User: My target is a type III pantothenate kinase from Nitrospirota: MNLIAIDIGNSSIDMGFFIEEELFVQKIDTNPLLQSSEYSALFAGFMREKNIDKMPEGVIISSVVPGHTDAVKKACRALSKKEPVVLTHKMKTGIDFRIEEPEKLGTDRIAAAAGACGLFGAPVAVIDFGTATTLNFIGSGNKYKGGAIMPGLGLMRNSLFSDTAQLPDVTVSKPVSPLGKDTAECIRSGIVYGTAGAVERIISEAEKTEGENFKVVVTGGNAEFILPFLRKVDHSEPALVLKGLRFIYSLSDRRNA

My starting design is a 63-residue minibinder: GFKPVNDDEFKEFFEFLAKLYDEDVDELYDEAKKRYEERKKKGDLTFADVFDIFMEVYEEKHR

This is the structural model for those sequences.
Amino acid sequence: MNLIAIDIGNSSIDMGFFIEEELFVQKIDTNPLLQSSEYSALFAGFMREKNIDKMPEGVIISSVVPGHTDAVKKACRALSKKEPVVLTHKMKTGIDFRIEEPEKLGTDRIAAAAGACGLFGAPVAVIDFGTATTLNFIGSGNKYKGGAIMPGLGLMRNSLFSDTAQLPDVTVSKPVSPLGKDTAECIRSGIVYGTAGAVERIISEAEKTEGENFKVVVTGGNAEFILPFLRKVDHSEPALVLKGLRFIYSLSDRRNA
Amino acid sequence: GFKPVNDDEFKEFFEFLAKLYDEDVDELYDEAKKRYEERKKKGDLTFADVFDIFMEVYEEKHR
Repeated sequence: MNLIAIDIGNSSIDMGFFIEEELFVQKIDTNPLLQSSEYSALFAGFMREKNIDKMPEGVIISSVVPGHTDAVKKACRALSKKEPVVLTHKMKTGIDFRIEEPEKLGTDRIAAAAGACGLFGAPVAVIDFGTATTLNFIGSGNKYKGGAIMPGLGLMRNSLFSDTAQLPDVTVSKPVSPLGKDTAECIRSGIVYGTAGAVERIISEAEKTEGENFKVVVTGGNAEFILPFLRKVDHSEPALVLKGLRFIYSLSDRRNA
Repeated sequence: GFKPVNDDEFKEFFEFLAKLYDEDVDELYDEAKKRYEERKKKGDLTFADVFDIFMEVYEEKHR
């Protein structure tokens, strides 16, 4: 099935073209907001570059940026001649979300959880190293257990630069040593080793609390900087949200008519 | 944003769109090229303008 899956995030819009057994991903900056025809031209241009010359059979969108949803939706409707499905917390996901305010859970986190369970099975912990670093825990029986949110690497870097008098703006990269010998390496160490340690500690505490061992699935644009410093990673899946959207789309019986 | 398209890029992108929509390019191209030439006189055009021109001629054919 040829499917377009779109993840409209705070920093980037990721457009996944599922063509048979292949996935092609186009990533564009979320800002500035473009006109719908500009999104259409970018998407069609990417399709031409990848020799994708067949109209998609369906479209699914996850958006945590409401102001962008309509323009991207119109672009996809024009390009596919299909009405896009916009993911909500009320749709079938294969996950049992028994939480206080399910409507406030980001649809990117919903899609990532569905993708992780569909690909790897529960119990599973999903760690997304994006703009924020998020953790989401799905227990036995596909039951959502909760999660954690902390600043992502870029936000940590920005706060040190913008909110102190003398700390420099430092490029996020892999530290050479846990013991930095200049200011830049001290910052890199603190951000990277600190994030790895926090993630590992949260997973450890969650396993104690729930009495379950979670498979660890990692995703997000910053994952490459953290992966070498994590001891327990079962899967690294850069396209987890997009694969989750495809899985959720497949649960809809109207797609088969 | 978008860089200006030249005549070859207009034709190539238009032909791709026609293929994507399962259309015979020969049935659409003469009118599309006319609109392209008219709009190019007013300023540089982008691939978004080519997409708009394609959709105009496509929708008129299927009205």

How does it sit on the target?

Model: The structures and binding outcomes here are all computational estimates, and none has been measured. On the binder's first helix, Phe13 lies against target Ala44 and Arg48, while Phe16, Lys19, Leu20 and Tyr21 cover target Met47 and the loop from Ile52 to Met55. On its third helix, Phe51 meets target Ser40 and Ala78, and Tyr58 hydrogen-bonds to target Lys81. Binder Ala48 and the loop residue Phe2 both touch target Glu38.

User: What happens with Phe2Leu, Phe51Trp and Asp52Asn together?

Model: Phe2 touches target Glu38, Phe51 meets target Ser40 and Ala78, and Asp52 grazes target Ser37. The variant is superior by the score and becomes the best design so far. Leu2 and Asn52 keep the old contacts, while Trp51 also reaches target Ser37 and Leu79. Elsewhere, some contacts form and others lapse. The larger ring may fill this patch better, but the step cannot separate the three edits.

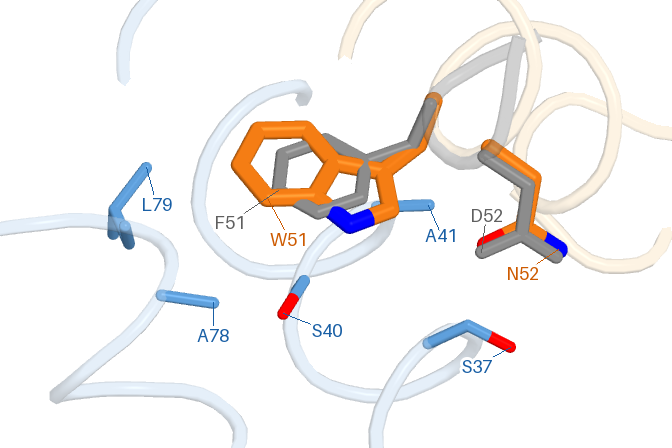
Phe51Trp and Asp52Asn near target Ser37, Ser40, Ala78 and Leu79, with old side chains gray, new ones orange and target residues blue. In every panel, a dashed line is a polar contact in that particular model; a bond that most other predictions lack is treated as absent in the text.

User: What about Tyr21Phe?

Model: Tyr21 rests on target Met55 and Lys81 and hydrogen-bonds to the backbone of target Ala78 and Leu79. Removing its hydroxyl is predicted to stabilize the complex, so the edit is kept. Phe21 loses those bonds but nestles among target Met55, Leu79 and Lys81, suggesting that nonpolar contact matters more here.

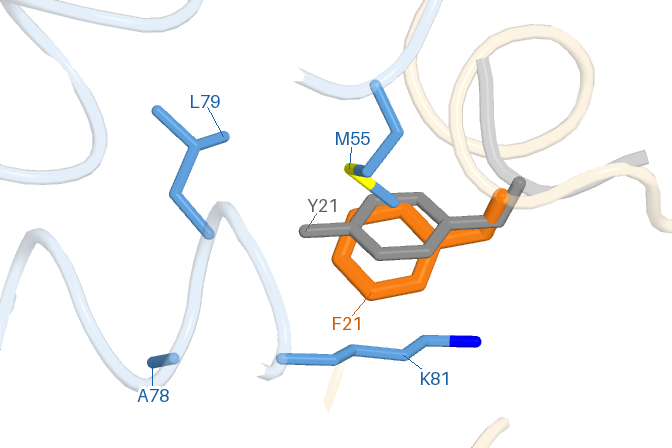
Tyr21Phe beside target Met55, Ala78, Leu79 and Lys81.

User: And Val50Ile?

Model: Val50, on the third helix, has no consistent contact with the target. The prediction is essentially unchanged, and valine stays. Isoleucine finds no partner either, so its extra carbon probably adds nothing to the interface.

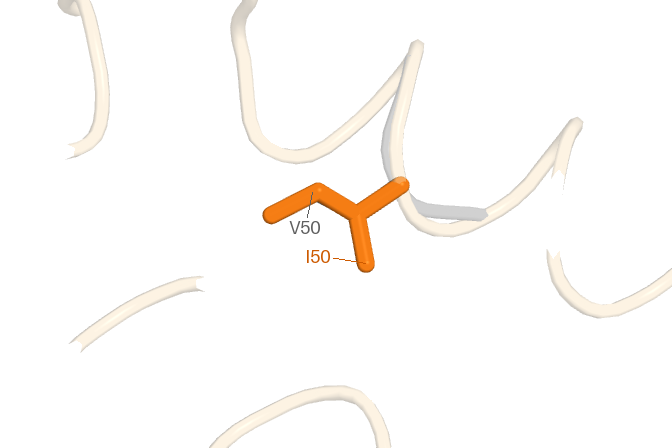
Val50Ile, with no target residue near enough to draw.

User: How do Glu12Gln, Phe16Leu and Lys19Arg fare?

Model: Glu12 brushes target Arg48, Phe16 lies across target Met47, Arg48, Ile52 and Asp53, and Lys19 forms a salt bridge with that aspartate. This step is expected to hurt badly and is dropped. The variant cannot be placed reliably, so its contacts are unknown. Losing the broad Phe16 ring is one plausible cause.

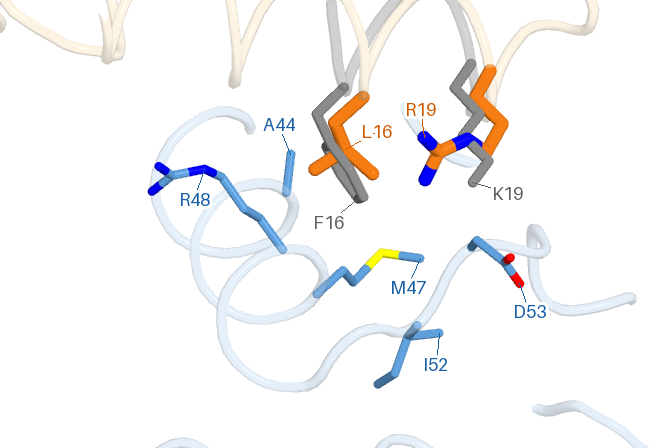
Phe16Leu and Lys19Arg with target Met47, Arg48, Ile52 and Asp53.

User: What does Leu20Phe do?

Model: Leu20 sits against target Met47, Asp53, Lys54 and Met55. The variant comes out about level with the best design so far and is not adopted. Phe20 keeps those neighbors and adds target Leu79, so there seems to be room for a ring but little reward for it.

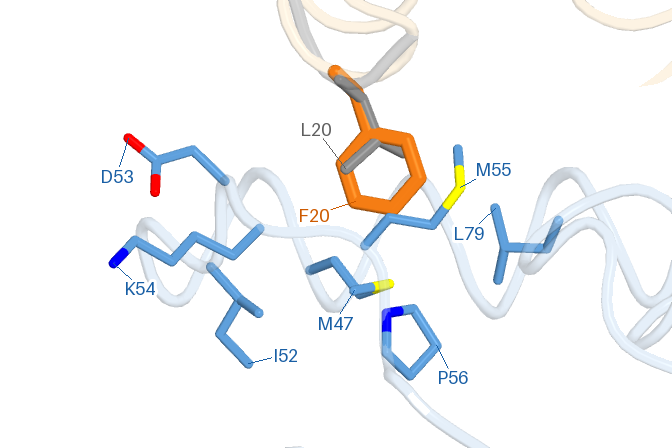
Leu20Phe among target Met47, Asp53, Lys54, Met55 and Leu79.

User: What about Leu17Asp with Tyr58Met?

Model: Leu17 only skims target Ala44, and Tyr58 hydrogen-bonds to target Lys81. The pair is far inferior by the score and is discarded. No dependable binding arrangement emerges. Methionine lacks the bonding hydroxyl, and aspartate may put a charge in nonpolar surroundings, so either edit could be responsible.

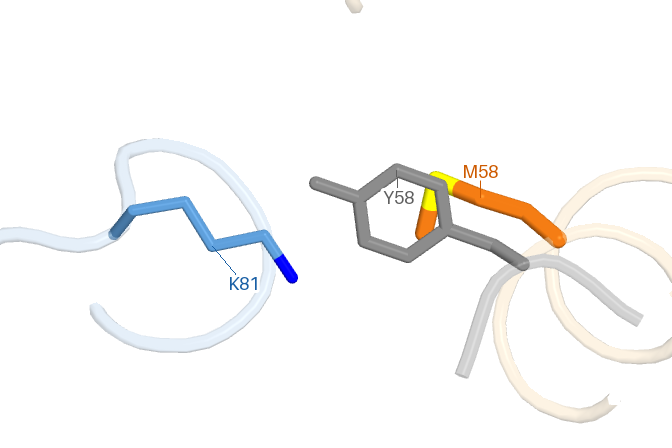
Tyr58Met beside target Lys81.

User: And Phe13Val alone?

Model: Phe13 rests on target Ala44. The edit is predicted to destabilize the complex greatly, so phenylalanine stays. Val13 touches target Arg48 instead, binder Phe47 settles against target Ala41, Ala44 and Gly45, and binder Ala48 loses target Glu38. Those small alanine and glycine residues probably offer a flat surface that a ring covers better than valine, which also favors helices less.

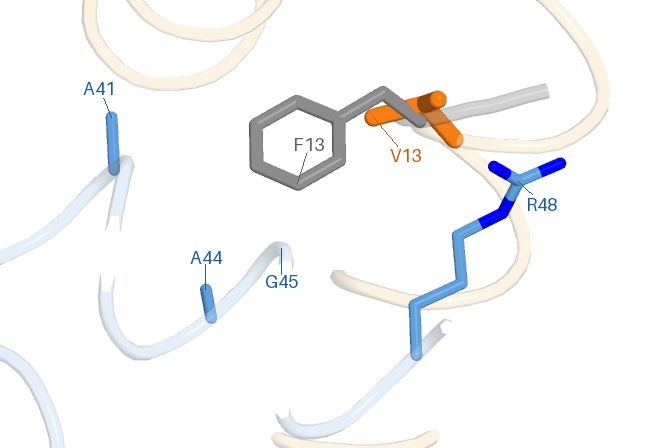
Phe13Val facing target Ala41, Ala44, Gly45 and Arg48.

User: What comes of Leu20Val with Phe47Ile?

Model: Leu20 contacts target Met47, Asp53, Lys54 and Met55, while binder Phe47 hardly reaches target Ala41. Together the edits are expected to help, and both enter the best design so far. Val20 gives up only target Lys54. Binder Ile47 and Trp51 now both press on target Ala41, and binder Phe13 reaches target Gly45. The smaller side chains may let the binder settle closer, though neither can be credited alone.

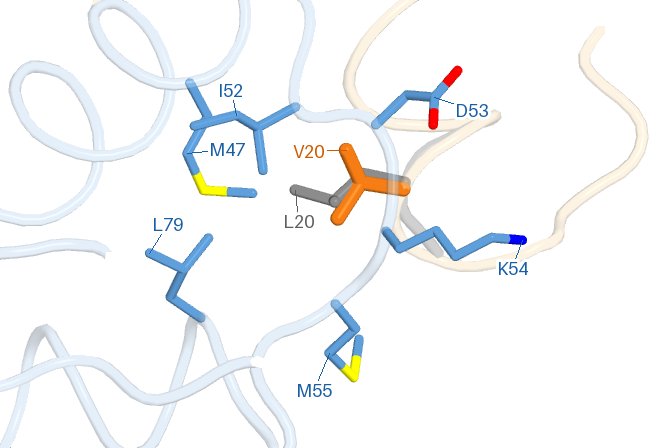
Leu20Val near target Met47, Asp53, Lys54 and Met55.

User: How about Phe16Trp, Ile47Gly and Ala48Ile?

Model: Phe16 spans target Met47, Arg48, Ile52 and Asp53, binder Ile47 meets target Ala41, and binder Ala48 meets target Glu38. By the score, this variant is far inferior, and it is set aside. Trp16 gains target Ala44 and a hydrogen bond to target Asp53 but leaves target Ile52. Gly47 nearly loses target Ala41, which Ile48 picks up. Binder Leu2 and Val20 lose target Glu38 and Met47, respectively. Added bulk may shift the fit, or glycine may loosen the third helix.

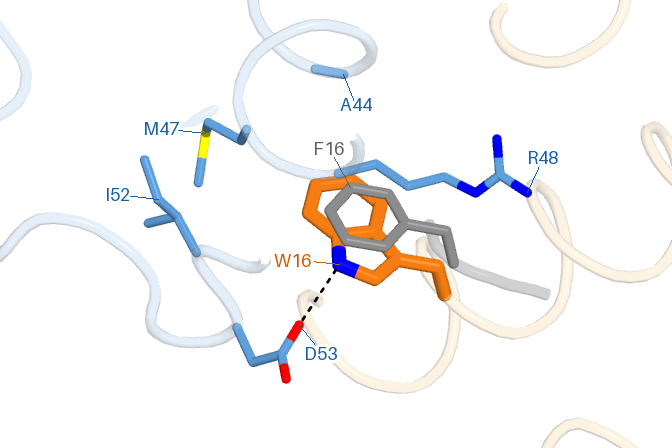
Phe16Trp against target Ala44, Met47, Arg48, Ile52 and Asp53.

User: What does Phe16Lys do by itself?

Model: The Phe16 ring bridges the target's helix at Met47 and Arg48 and its loop at Ile52 and Asp53. Lysine is expected to hurt severely and is not kept. The binder no longer has a convincing placement. This single edit points to Phe16 as an anchor: a flexible positive side chain probably replaces its flat surface poorly and may repel target Arg48.

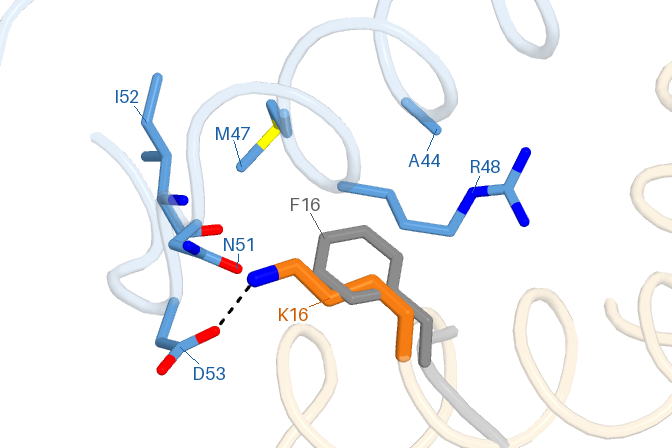
Phe16Lys with target Met47, Arg48, Ile52 and Asp53.

User: And Leu2Asn, Phe13Pro and Phe16Asp?

Model: Leu2 touches target Glu38 and Leu42, Phe13 covers target Ala44 and Gly45, and Phe16 lies between target Met47 and the loop. The combination is predicted to destabilize the complex sharply and is dropped. Its position on the target is uncertain. Both rings are gone, proline can break the helix, and aspartate may repel target Asp53, so several causes could contribute.

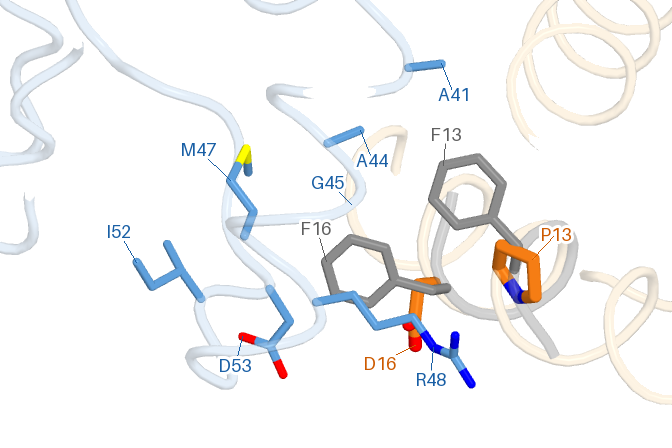
Phe16Asp and Phe13Pro, laid onto the earlier design's pose, near target Ala44, Gly45, Met47, Arg48 and Asp53.

User: What happens with Val20Ala?

Model: Val20 fits against target Met47, Asp53 and Met55. Alanine is far inferior by the score, so valine remains. Ala20 loses target Met47 and only grazes the other two. Since leucine, phenylalanine and valine are all accommodated, this position seems to need a minimum of nonpolar bulk.

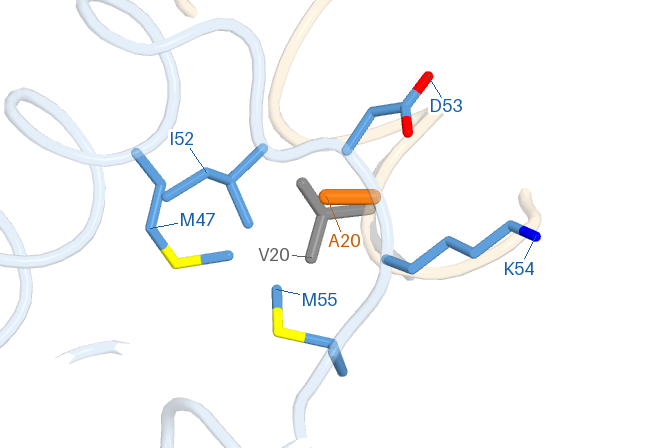
Val20Ala beside target Met47, Asp53 and Met55.

User: What about Leu2Asn, Glu12Gln and Leu17Trp?

Model: Leu2 lies on target Glu38 and Leu42, Glu12 now forms a salt bridge with target Arg48, and Leu17 skims target Ala44. The step is expected to hurt greatly and is not carried forward. There is no trustworthy model of its contacts. The edits remove a nonpolar side chain and a charge, and tryptophan may crowd its neighbors, but their shares are unknown.

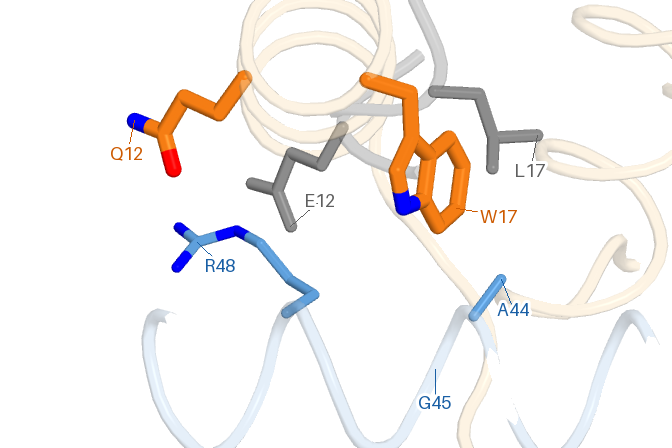
Leu17Trp and Glu12Gln near target Ala44, Gly45 and Arg48.

User: How do Leu2Gln, Lys19Arg and Phe21Asp turn out?

Model: Leu2 contacts target Glu38 and Leu42, Lys19 pairs with target Asp53, and Phe21 sits among target Met55, Leu79 and Lys81. These edits are predicted to destabilize the complex substantially, and none is kept. Gln2 and Arg19 make no lasting contact, and binder Val20, Ala48 and Tyr58 each lose an interaction. Asp21 gains a salt bridge to target Lys81, which apparently cannot repay the combined losses.

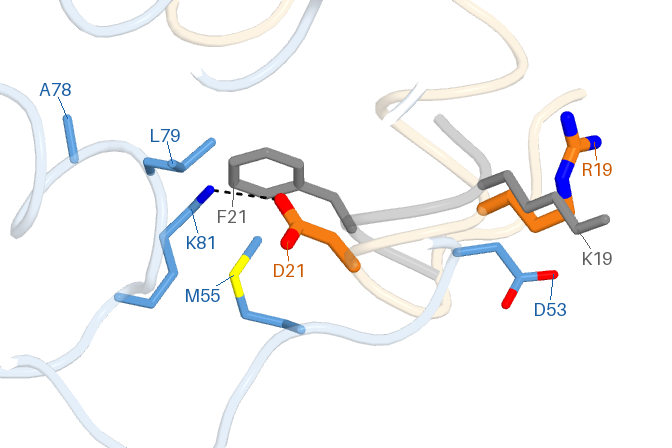
Phe21Asp and Lys19Arg with target Asp53, Met55, Leu79 and Lys81.

User: And His62Asn?

Model: His62, near the binder's end, has no regular partner on the target. The edit is about neutral by the score, and histidine stays. Asn62 also remains off the interface, which probably explains the indifference.

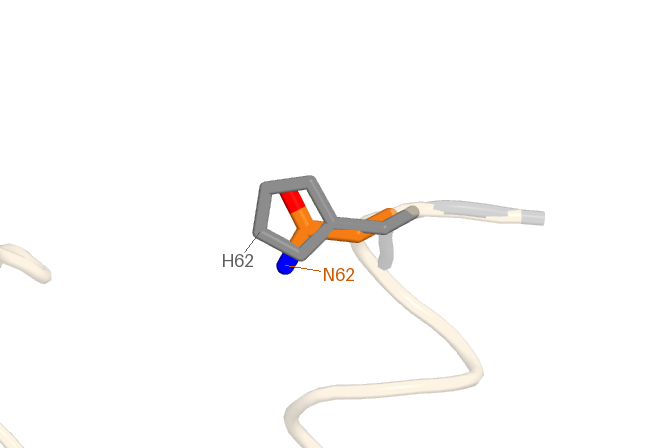
His62Asn, with no target residue within drawing range.

User: What do Lys19Asn and Asn52Leu do together?

Model: Lys19 makes its salt bridge with target Asp53, and binder Asn52 brushes target Ser37. The pair is expected to hurt considerably and is dropped. Leu52 makes fuller contact with that serine, but Asn19 scarcely reaches the aspartate, and binder Tyr58 loses its hydrogen bond to target Lys81. The missing salt bridge is a likely contributor, though it is not isolated here.

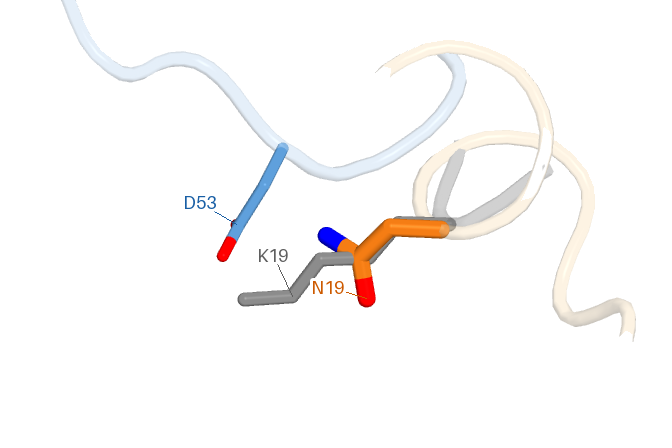
Lys19Asn beside target Asp53.

User: What about Ile47Pro?

Model: Binder Ile47 leans on target Ala41. Predicted stability is about the same, so isoleucine is retained. Pro47 touches that alanine only lightly, and binder Trp51 loses it, suggesting that these contacts are dispensable. Proline may be tolerated because it sits near the start of the third helix, where it disrupts little backbone hydrogen bonding.

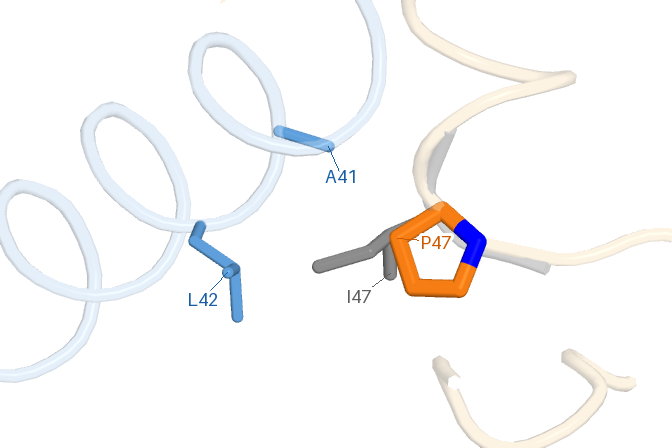
Ile47Pro near target Ala41 and Leu42.

User: Which design is best overall?

Model: It is the one reached with Leu20Val and Phe47Ile: GLKPVNDDEFKEFFEFLAKVFDEDVDELYDEAKKRYEERKKKGDLTIADVWNIFMEVYEEKHR

It also carries Phe2Leu, Tyr21Phe, Phe51Trp and Asp52Asn. It is far superior to the start by the score, and its interface is predicted with confidence.

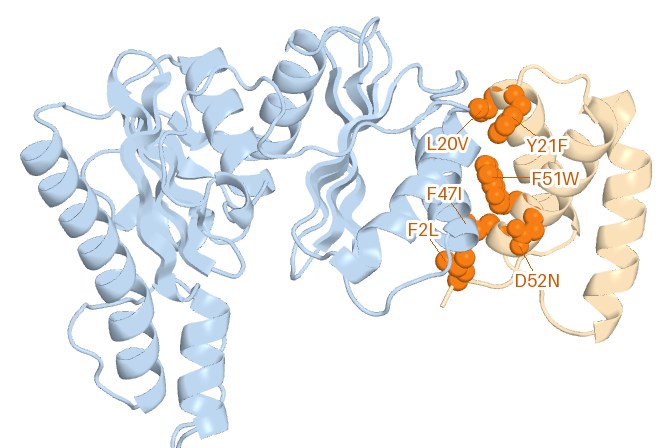
The whole final complex, with the target pale blue, the binder pale orange and side chains that differ from the start as orange spheres.

User: What does this target want from a binder?

Model: The predictions favor a nonpolar face on the binder's first helix, and single edits give the clearest support there. Phe13 covers target Ala44 and Gly45, and Phe16 lies between target Met47 and the neighboring loop. Binder position 20 does best with at least valine's bulk, and position 21 favors phenylalanine over tyrosine beside target Met55 and Leu79.

Combined edits give less certain support to binder Trp51 against target Ser40, Ala78 and Leu79, and to binder Leu2 against target Glu38 and Leu42. The same caution applies to the polar links from binder Glu12, Lys19 and Tyr58 to target Arg48, Asp53 and Lys81, respectively.

Binder position 47 appears tolerant, and the edits at 50 and 62 change little. The predictions disfavor shrinking position 13 to valine or 20 to alanine, and putting lysine at 16. They also count against combinations that bring aspartate onto the nonpolar face, even when a new salt bridge forms.